# Fitting an antibody to an HRDC domain, mutation by mutation

A tyrosine sits in a helix of the HRDC domain-containing protein from Epilithonimonas, beside an isoleucine and just past a short loop. With a broad ring to lean on and a hydroxyl for hydrogen bonding, it was the landmark of the site targeted here by an antibody Fv.

The target sequence: MNSESELSEEEKIIYNKLKDWRADEAREAQLPAYIIFHNSHLMSIARHKPCTLDDLGNVTGIGKRKIEKFGIEIIEVLENA

The starting Fv: VH: QVQLVQSGAEVKKPGESVKVSCKASGYNFTNYLTHWVRQAPGQGLEWMGWILLGEDEIQYNEKFKGRVTITADKSTSTAYMELSSLRSEDTAVYYCARDRGGLDYWGQGTTVTVSS VL: DIQMTQSPSSLSASVGDRVTITCKASQNIDDDLAWYQQKPGKAPKLLISSDNTLQSGVPSRFSGSGSGTDFTLTISSLQPEDFATYFCQQHYSPSATFGQGTKVEIK

Modelled complex:
């Protein structure tokens, strides 16, 4: 899934909330947004709605380091969506 | 004050390698992306790759994958770009630049001339 | 990869003219586009960062506009020091793709 147009309306809402979260992290770190997460990772998260850190790793293929760093915040974004 | 100082001009023959250095000062080098960008005579800017030392992340332009190696030394706040198997088309000015919402500080450039 | 296409490739203008340079992305890049000025023999200089922020020390006659795929750099009243080559660059993806450049020359 590499295109925003392939997401459902519900999934687009979640994806945009994840992009907002990522923008805040990127601004605080003074780094490009894609250093936090790639768009394709956020789309996969929006589609699969992982409930745990293990699920998050499985649906994205993101390494353990980023899961440890951001995983809880991502799960919280999904829970509040 | 933020400054990026690059190594001096190089003259090389086809098939050789070149390694350009870029010493950063005036900021925490490990916290920002350092980009490498080249410009052939009369041509536009061509992105080669970047390194983010604090996160151990590197990205390369696929065009140069296999020929370009980007490294850095935290203790000297110095980034390096090595380009191997040089050809005449690699004749260019090579720049390093810091990324902070855009490439806000650039090195002075290093001219690499590849001629037989 | 995201391709960035600038137009025109070059233009001739007089001091005081309003100059417009366009940059088109091959896909949506939100507002993640930067503009640079380069004079002969010098490194490029950042004029406008992503999010359309004018850099410190850059004159207010420079402005950027656009989002999505179509972007414009405008110089409201061209000055002698503005004769240079201008580049756009997308920051949306990890590749820092540049436009091919627009040379602004004296008419």
């Amino acid at each position: 899934m590499n295109s925003e147009s392939e997401l459902s309306e519900e999934e687009k809402i979640i994806y945009n909330k994840l992009k907002d979260w990522r923008a805040d992290e990127a601004r605080e770190a003074q780094l490009p947004a894609y250093i936090i997460f790639h768009n394709s990772h956020l789309m996969s998260i929006a589609r699969h709605k992982p409930c745990t850190l293990d699920d998050l790793g499985n649906v994205t293929g993101i390494g353990k380091r980023k899961i440890e760093k951001f995983g809880i915040e991502i799960i919280e974004v999904l829970e509040n969506a | 004050q933020v400054q990026l100082v690059q190594s001096g001009a190089e003259v090389k023959k086809p098939g050789e390698s070149v390694k350009v250095s870029c010493k950063a000062s005036g900021y925490n080098f490990t916290n920002y992306l350092t980009h490498w960008v080249r410009q052939a005579p009369g041509q536009g800017l061509e992105w080669m790759g970047w390194i983010l030392l604090g996160e151990d992340e590197i990205q390369y332009n696929e065009k140069f994958k296999g020929r370009v190696t980007i490294t850095a030394d935290k203790s000297t706040s110095t980034a390096y770009m090595e380009l191997s198997s040089l050809r005449s088309e690699d004749t260019a000015v090579y720049y390093c630049a810091r990324d902070r919402g855009g490439l806000d500080y650039w090195g002075q450039g290093t001219t690499v001339t590849v001629s037989s | 990869d995201i391709q960035m296409t600038q137009s025109p490739s070059s233009l001739s203008a007089s001091v005081g003219d309003r100059v417009t340079i366009t940059c088109k992305a091959s896909q949506n890049i939100d507002d993640d586009l930067a503009w640079y000025q380069q004079k002969p023999g010098k490194a490029p200089k950042l004029l406008i960062s992503s999010d359309n922020t004018l850099q410190s020390g850059v004159p207010s006659r420079f402005s950027g506009s656009g989002s999505g795929t179509d972007f414009t750099l405008t110089i409201s009243s061209l000055q002698p020091e503005d004769f240079a080559t201008y580049f756009c660059q997308q920051h949306y993806s990890p590749s820092a793709t540049f436009g091919q450049g627009t040379k602004v020359e004296i008419k």

Every structure and outcome below was computed, so each verdict reflects a prediction about the interface and none comes from an assay. Antibody residues carry H: for the heavy chain or L: for the light chain, numbered sequentially along each. Residues without a prefix belong to the target.

In the starting model, H:L33, H:W50, H:L52 and L:P94 covered a largely hydrophobic patch made of L31, P32, I35 and that tyrosine, Y34. Around it, acidic antibody residues paired with K19, R65, K66 and K69, and L:Y92 hydrogen-bonded to N39. Each mutant was compared with the reference, meaning the best design up to that point.

## 1. H:D56P + L:D30S

The predicted effect of H:D56P + L:D30S was to reduce binding relative to the starting design. H:D56 had formed a salt bridge with R65, and L:D30 with K19. Neither proline nor serine carries a charge, so lost attraction is a plausible cause, but the mutant could not be placed reliably on the target. The starting design remained the reference.

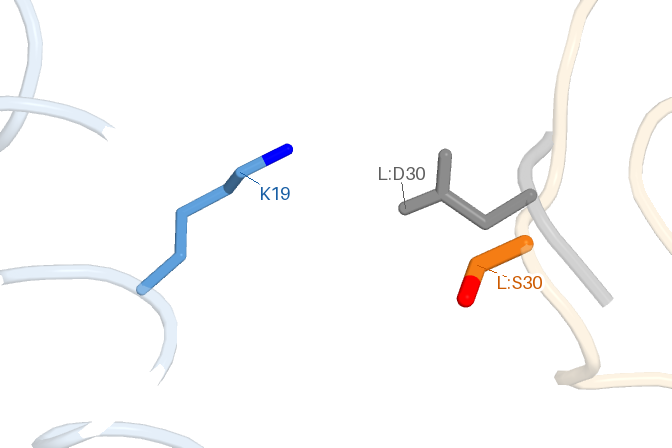
L:D30S beside target K19, with the old side chain in gray, the new one in orange and the target in blue. In every panel, a dashed line is a polar contact in that particular model; some don't hold up in repeat predictions, and the text doesn't count them.

## 2. H:D99H + H:R100G

Versus the reference, H:D99H + H:R100G was predicted to be much the stronger binder. In CDR-H3, the old aspartate had only grazed P32, and the arginine Q30. Now H:H99 packed against L31 and P32, while H:G100 made a backbone hydrogen bond to Q30. Elsewhere, H:W50 gained a hydrogen bond to Y34, although H:E55 lost its backbone bond to R65 and H:E57 its salt bridge with K66.

Shedding charge and bulk may have let CDR-H3 settle against the target's loop, though the credit cannot be divided between the mutations. Both were carried forward.

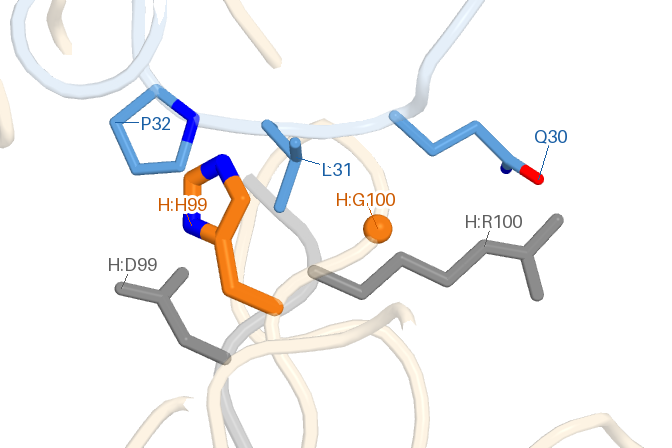
H:D99H + H:R100G with target Q30, L31 and P32.

## 3. H:Y32N + H:G100P

The sequence containing H:Y32N + H:G100P was modelled as binding far more loosely. H:Y32 had both lain against Q30 and hydrogen-bonded to it, whereas the shorter asparagine made no lasting contact. Proline, which has no backbone NH and restricts the chain's shape, touched Q30 without glycine's hydrogen bond. The bond from H:W50 to Y34 and the packing of H:H99 on L31 also disappeared. Neither mutation was kept.

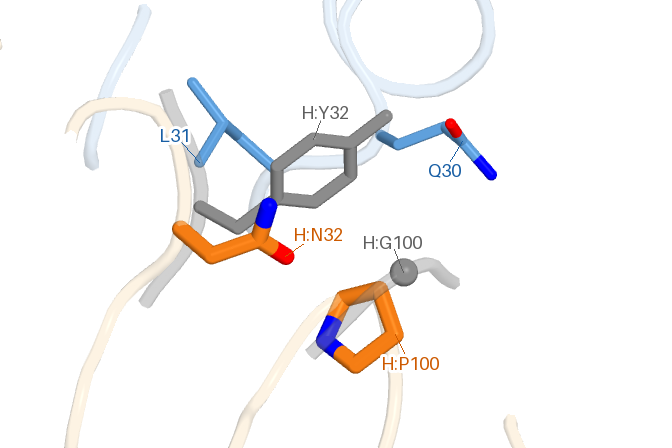
H:Y32N + H:G100P with target Q30 and L31.

## 4. H:L52S + L:S93A

With H:L52S + L:S93A present, the antibody's hold was expected to loosen. H:L52 had rested on L31 and I35, but the small, polar serine only brushed I35. L:93 stayed at the fringe of Y34 either way, which points to the missing leucine as the likelier cause. New contacts from H:E55 to I35 and K66, and from H:E57 to target H38, did not compensate, and the reference stood.

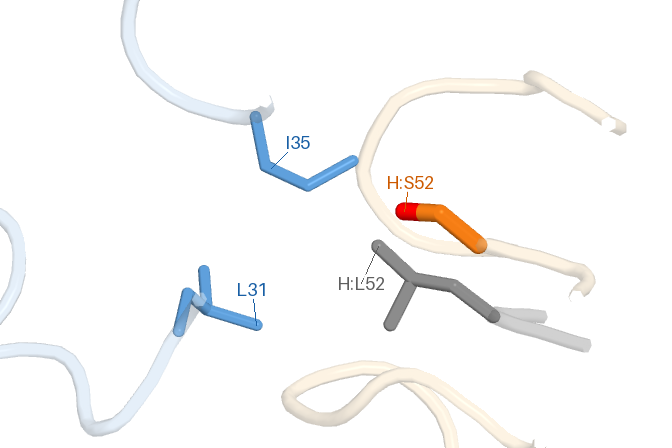
H:L52S with target L31 and I35.

## 5. H:W50V + H:D104G

The antibody bearing H:W50V + H:D104G fell far short of the reference in predicted binding. The tryptophan had covered Y34 and I35 and hydrogen-bonded to Y34, and valine kept none of this. H:D104 had only a faint contact with Q30 to lose. H:L52 also slipped off L31, and H:G100 lost its bond to Q30. Removing the large indole ring probably mattered most, although a new glycine could also have unsettled CDR-H3. Both were discarded.

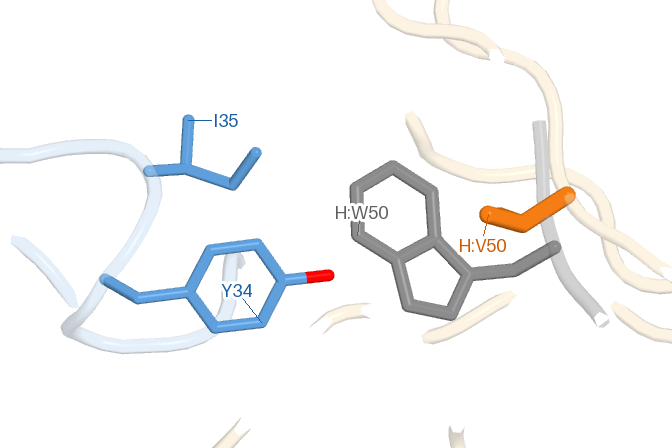
H:W50V with target Y34 and I35.

## 6. L:P94G

What L:P94G did to computed binding was reduce it. The proline in CDR-L3 had sat against Y34, which glycine hardly reached. Glycine offers no side chain to pack and makes a loop more flexible, and either could explain the decline. Proline stayed.

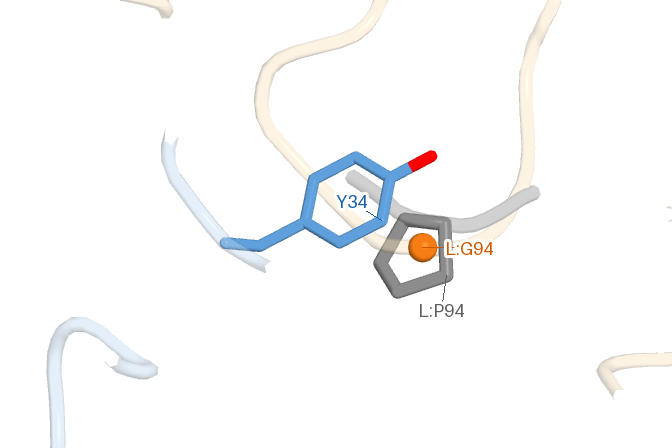
L:P94G with target Y34.

## 7. H:L52I + H:E57Y

Against the reference, H:L52I + H:E57Y was predicted to be the weaker binder. Where leucine had engaged L31 and I35, isoleucine merely skimmed L31. The new tyrosine at H:57 did pack against I35, which glutamate had scarcely met. Isoleucine is as hydrophobic as leucine but branches closer to the backbone, so shape may have been the problem, though the tyrosine could have contributed. The pair was dropped.

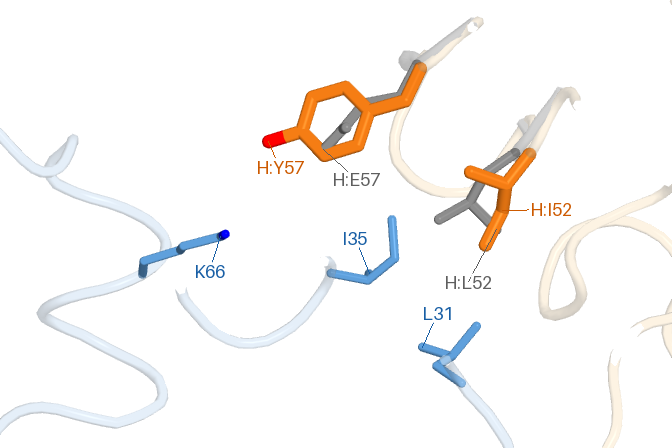
H:L52I + H:E57Y with target L31, I35 and K66.

## 8. H:Y32H + L:P94F

The sequence containing H:Y32H + L:P94F bound with about the same predicted tightness as the reference. Histidine preserved the packing against Q30 but not the hydrogen bond, and phenylalanine took over proline's contact with Y34. Each ring may have been an adequate substitute, or a gain at one position may have hidden a loss at the other. The reference was unchanged.

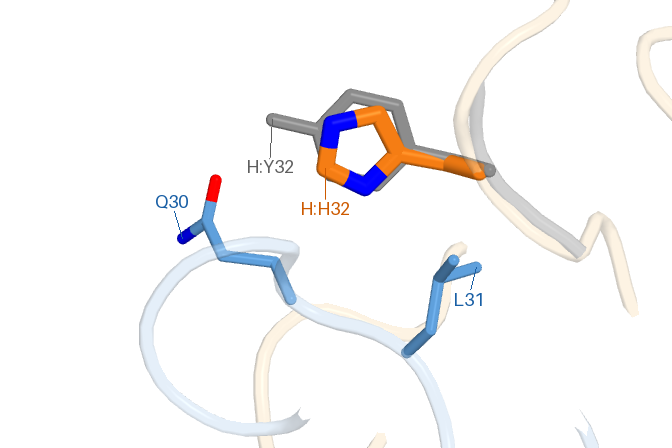
H:Y32H with target Q30 and L31.

## 9. L:P94I

With L:P94I in place, the modelled grip on the target loosened. Isoleucine lay against Y34 as proline had, so the contacts do not explain the result. A ring may suit this spot better than a branched chain does. Proline was again retained.

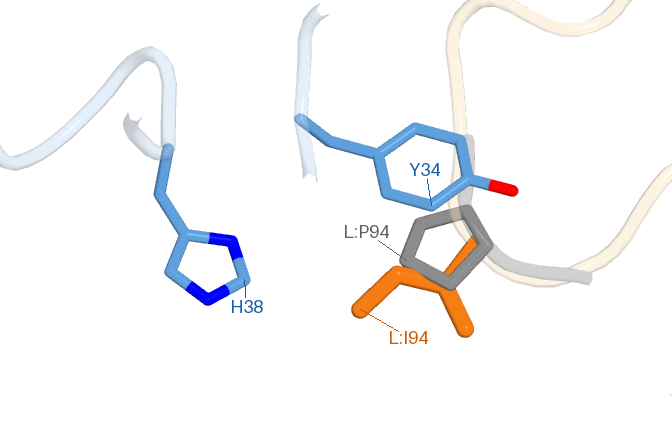
L:P94I with target Y34 and H38.

## 10. L:S93D

The antibody bearing L:S93D was predicted to perform like the reference. Serine and aspartate both made only glancing contact with Y34, so the added charge apparently had little to help or disturb. The mutation was not adopted.

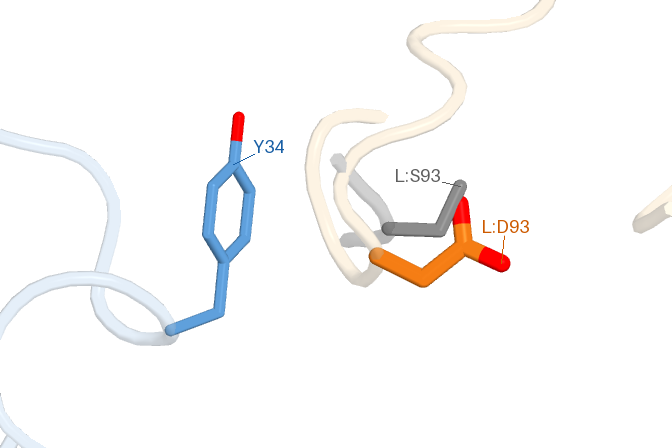
L:S93D with target Y34.

## 11. H:L52F

The computed effect of H:L52F was to improve binding. Phenylalanine rested on L31 and I35, as leucine had, and nearby H:E55 gained a salt bridge with K66. The broad ring plausibly covered this hydrophobic pair more fully, which would fit the poorer reach of serine and isoleucine. Since the mutation was made alone, the gain belonged to it, and it joined the reference.

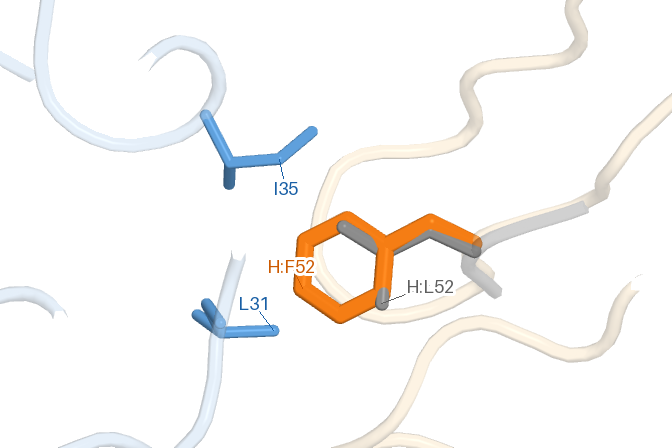
H:L52F with target L31 and I35.

## 12. H:L33A + L:P94A

Next to the updated reference, H:L33A + L:P94A was expected to be a far weaker binder. H:L33 had packed against P32 and I35, and L:P94 against Y34. The mutant yielded no trustworthy bound structure, so its contacts are unknown. Trimming both side chains probably removed too much of the hydrophobic surface facing the patch. Neither alanine was kept.

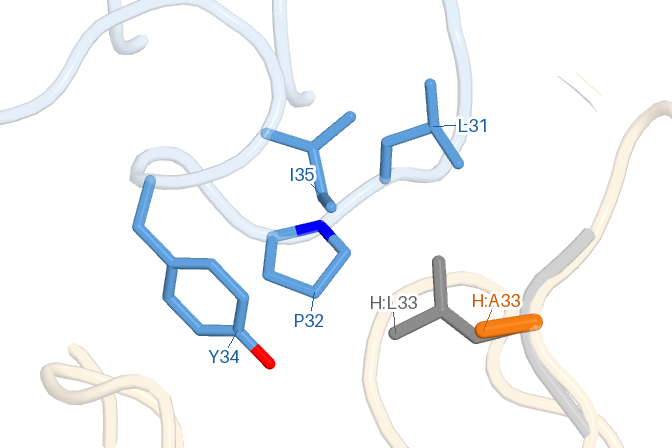
H:L33A, laid onto the earlier design's pose, with target L31, P32, Y34 and I35.

## 13. L:D32Y + L:H91Y

The sequence containing L:D32Y + L:H91Y was modelled as binding more tightly. L:D32 had made no consistent contact, whereas tyrosine reached A33, whose methyl group offers a nonpolar surface for a ring. At L:91, tyrosine only grazed P32 and Y34, just as histidine had. The A33 contact is the more visible explanation, but neither mutation was tested alone. Both entered the reference.

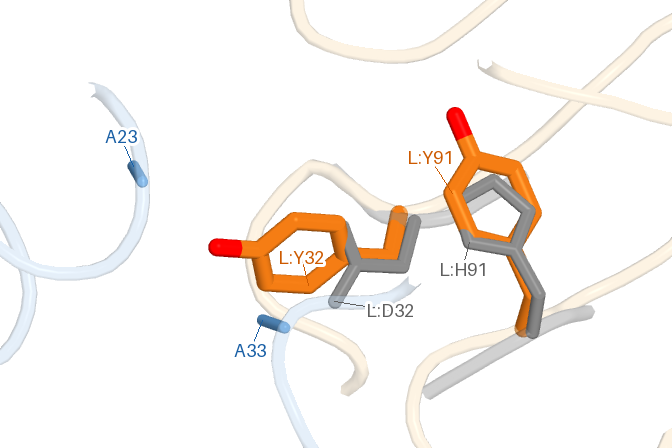
L:D32Y + L:H91Y with target A23 and A33.

## 14. H:L33S

Once H:L33S was present, the predicted hold loosened sharply. Leucine had bridged P32 and I35, and with serine there the antibody could not be positioned with confidence. This single mutation echoed the earlier mutant with alanine at H:33, suggesting that the position needs a sizeable hydrophobic side chain. Leucine stayed.

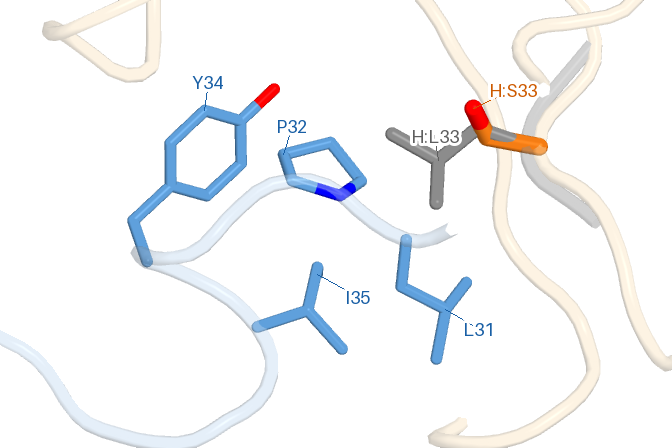
H:L33S, laid onto the earlier design's pose, with target L31, P32, Y34 and I35.

## 15. H:G100Q

The antibody bearing H:G100Q was predicted to underperform the reference by a wide margin. Glutamine packed against Q30 but gave up the backbone hydrogen bond, and H:Y32 and H:H99 lost their packing on Q30 and L31, respectively. New contacts from H:L33 to Y34, and from L:Y92 to E4 and N39, did not make up the difference. A side chain here may have pushed CDR-H3 out of its close fit. Glycine was retained.

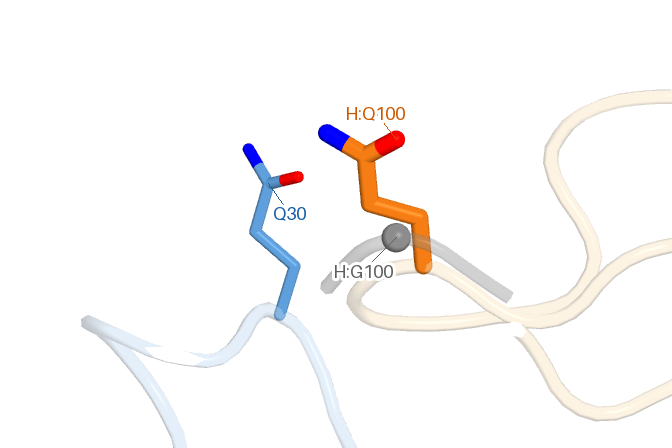
H:G100Q with target Q30.

## 16. H:G100S + L:D30L

What H:G100S + L:D30L did to predicted binding was reduce it greatly. Serine still hydrogen-bonded to Q30, but the backbone bond was gone. Leucine at L:30 replaced the salt bridge to K19 with a marginal touch, while H:L33 picked up contact with Y34. Either mutation could be responsible, as earlier mutants lacking this glycine or this aspartate had also fared poorly. Neither was carried forward.

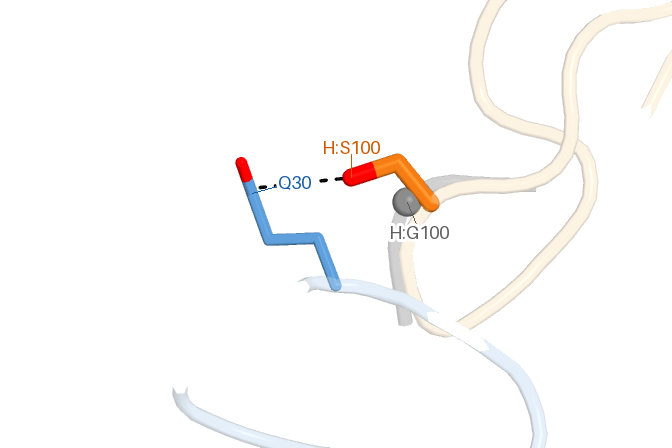
H:G100S with target Q30.

## The resulting design

The best design overall was mutant 13, which differed from the start by H:L52F + H:D99H + H:R100G + L:D32Y + L:H91Y. Its predicted binding was far better than that of the starting Fv, and its interface was modelled with confidence.

The final sequence: VH: QVQLVQSGAEVKKPGESVKVSCKASGYNFTNYLTHWVRQAPGQGLEWMGWIFLGEDEIQYNEKFKGRVTITADKSTSTAYMELSSLRSEDTAVYYCARHGGGLDYWGQGTTVTVSS VL: DIQMTQSPSSLSASVGDRVTITCKASQNIDDYLAWYQQKPGKAPKLLISSDNTLQSGVPSRFSGSGSGTDFTLTISSLQPEDFATYFCQQYYSPSATFGQGTKVEIK

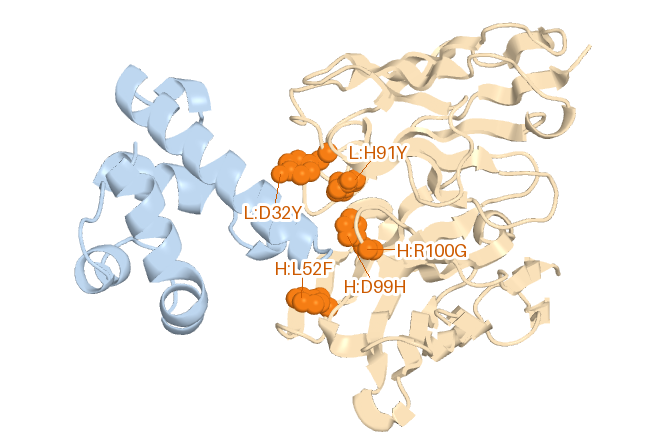
The whole final complex, with the target in pale blue, the antibody in pale orange and the side chains that differ from the start as orange spheres.

## What this target wants from a binder

The predictions favored substantial hydrophobic side chains over the stretch from L31 to I35: leucine at H:33 on P32 and I35, tryptophan at H:50 on Y34 and I35, and phenylalanine at H:52 on L31 and I35. Proline at L:94 suited Y34, with phenylalanine tolerated in one paired mutant. Histidine at H:99 against L31 and P32, and tyrosine at L:32 against A33, extended this cover, though each arrived with a partner mutation.

At Q30, the models preferred glycine at H:100, with its backbone hydrogen bond, and an aromatic ring at H:32. Polar residues lined the rim, where L:D30 paired with K19, H:E55 with K66 and L:Y92 with N39, although their separate contributions were never isolated.

The predictions argued against shrinking the central hydrophobic residues, against replacing the glycine at H:100 and, less certainly, against removing the acidic partners of K19 and R65. They also cautioned against treating hydrophobic side chains as interchangeable, since shape seemed to matter at both H:52 and L:94.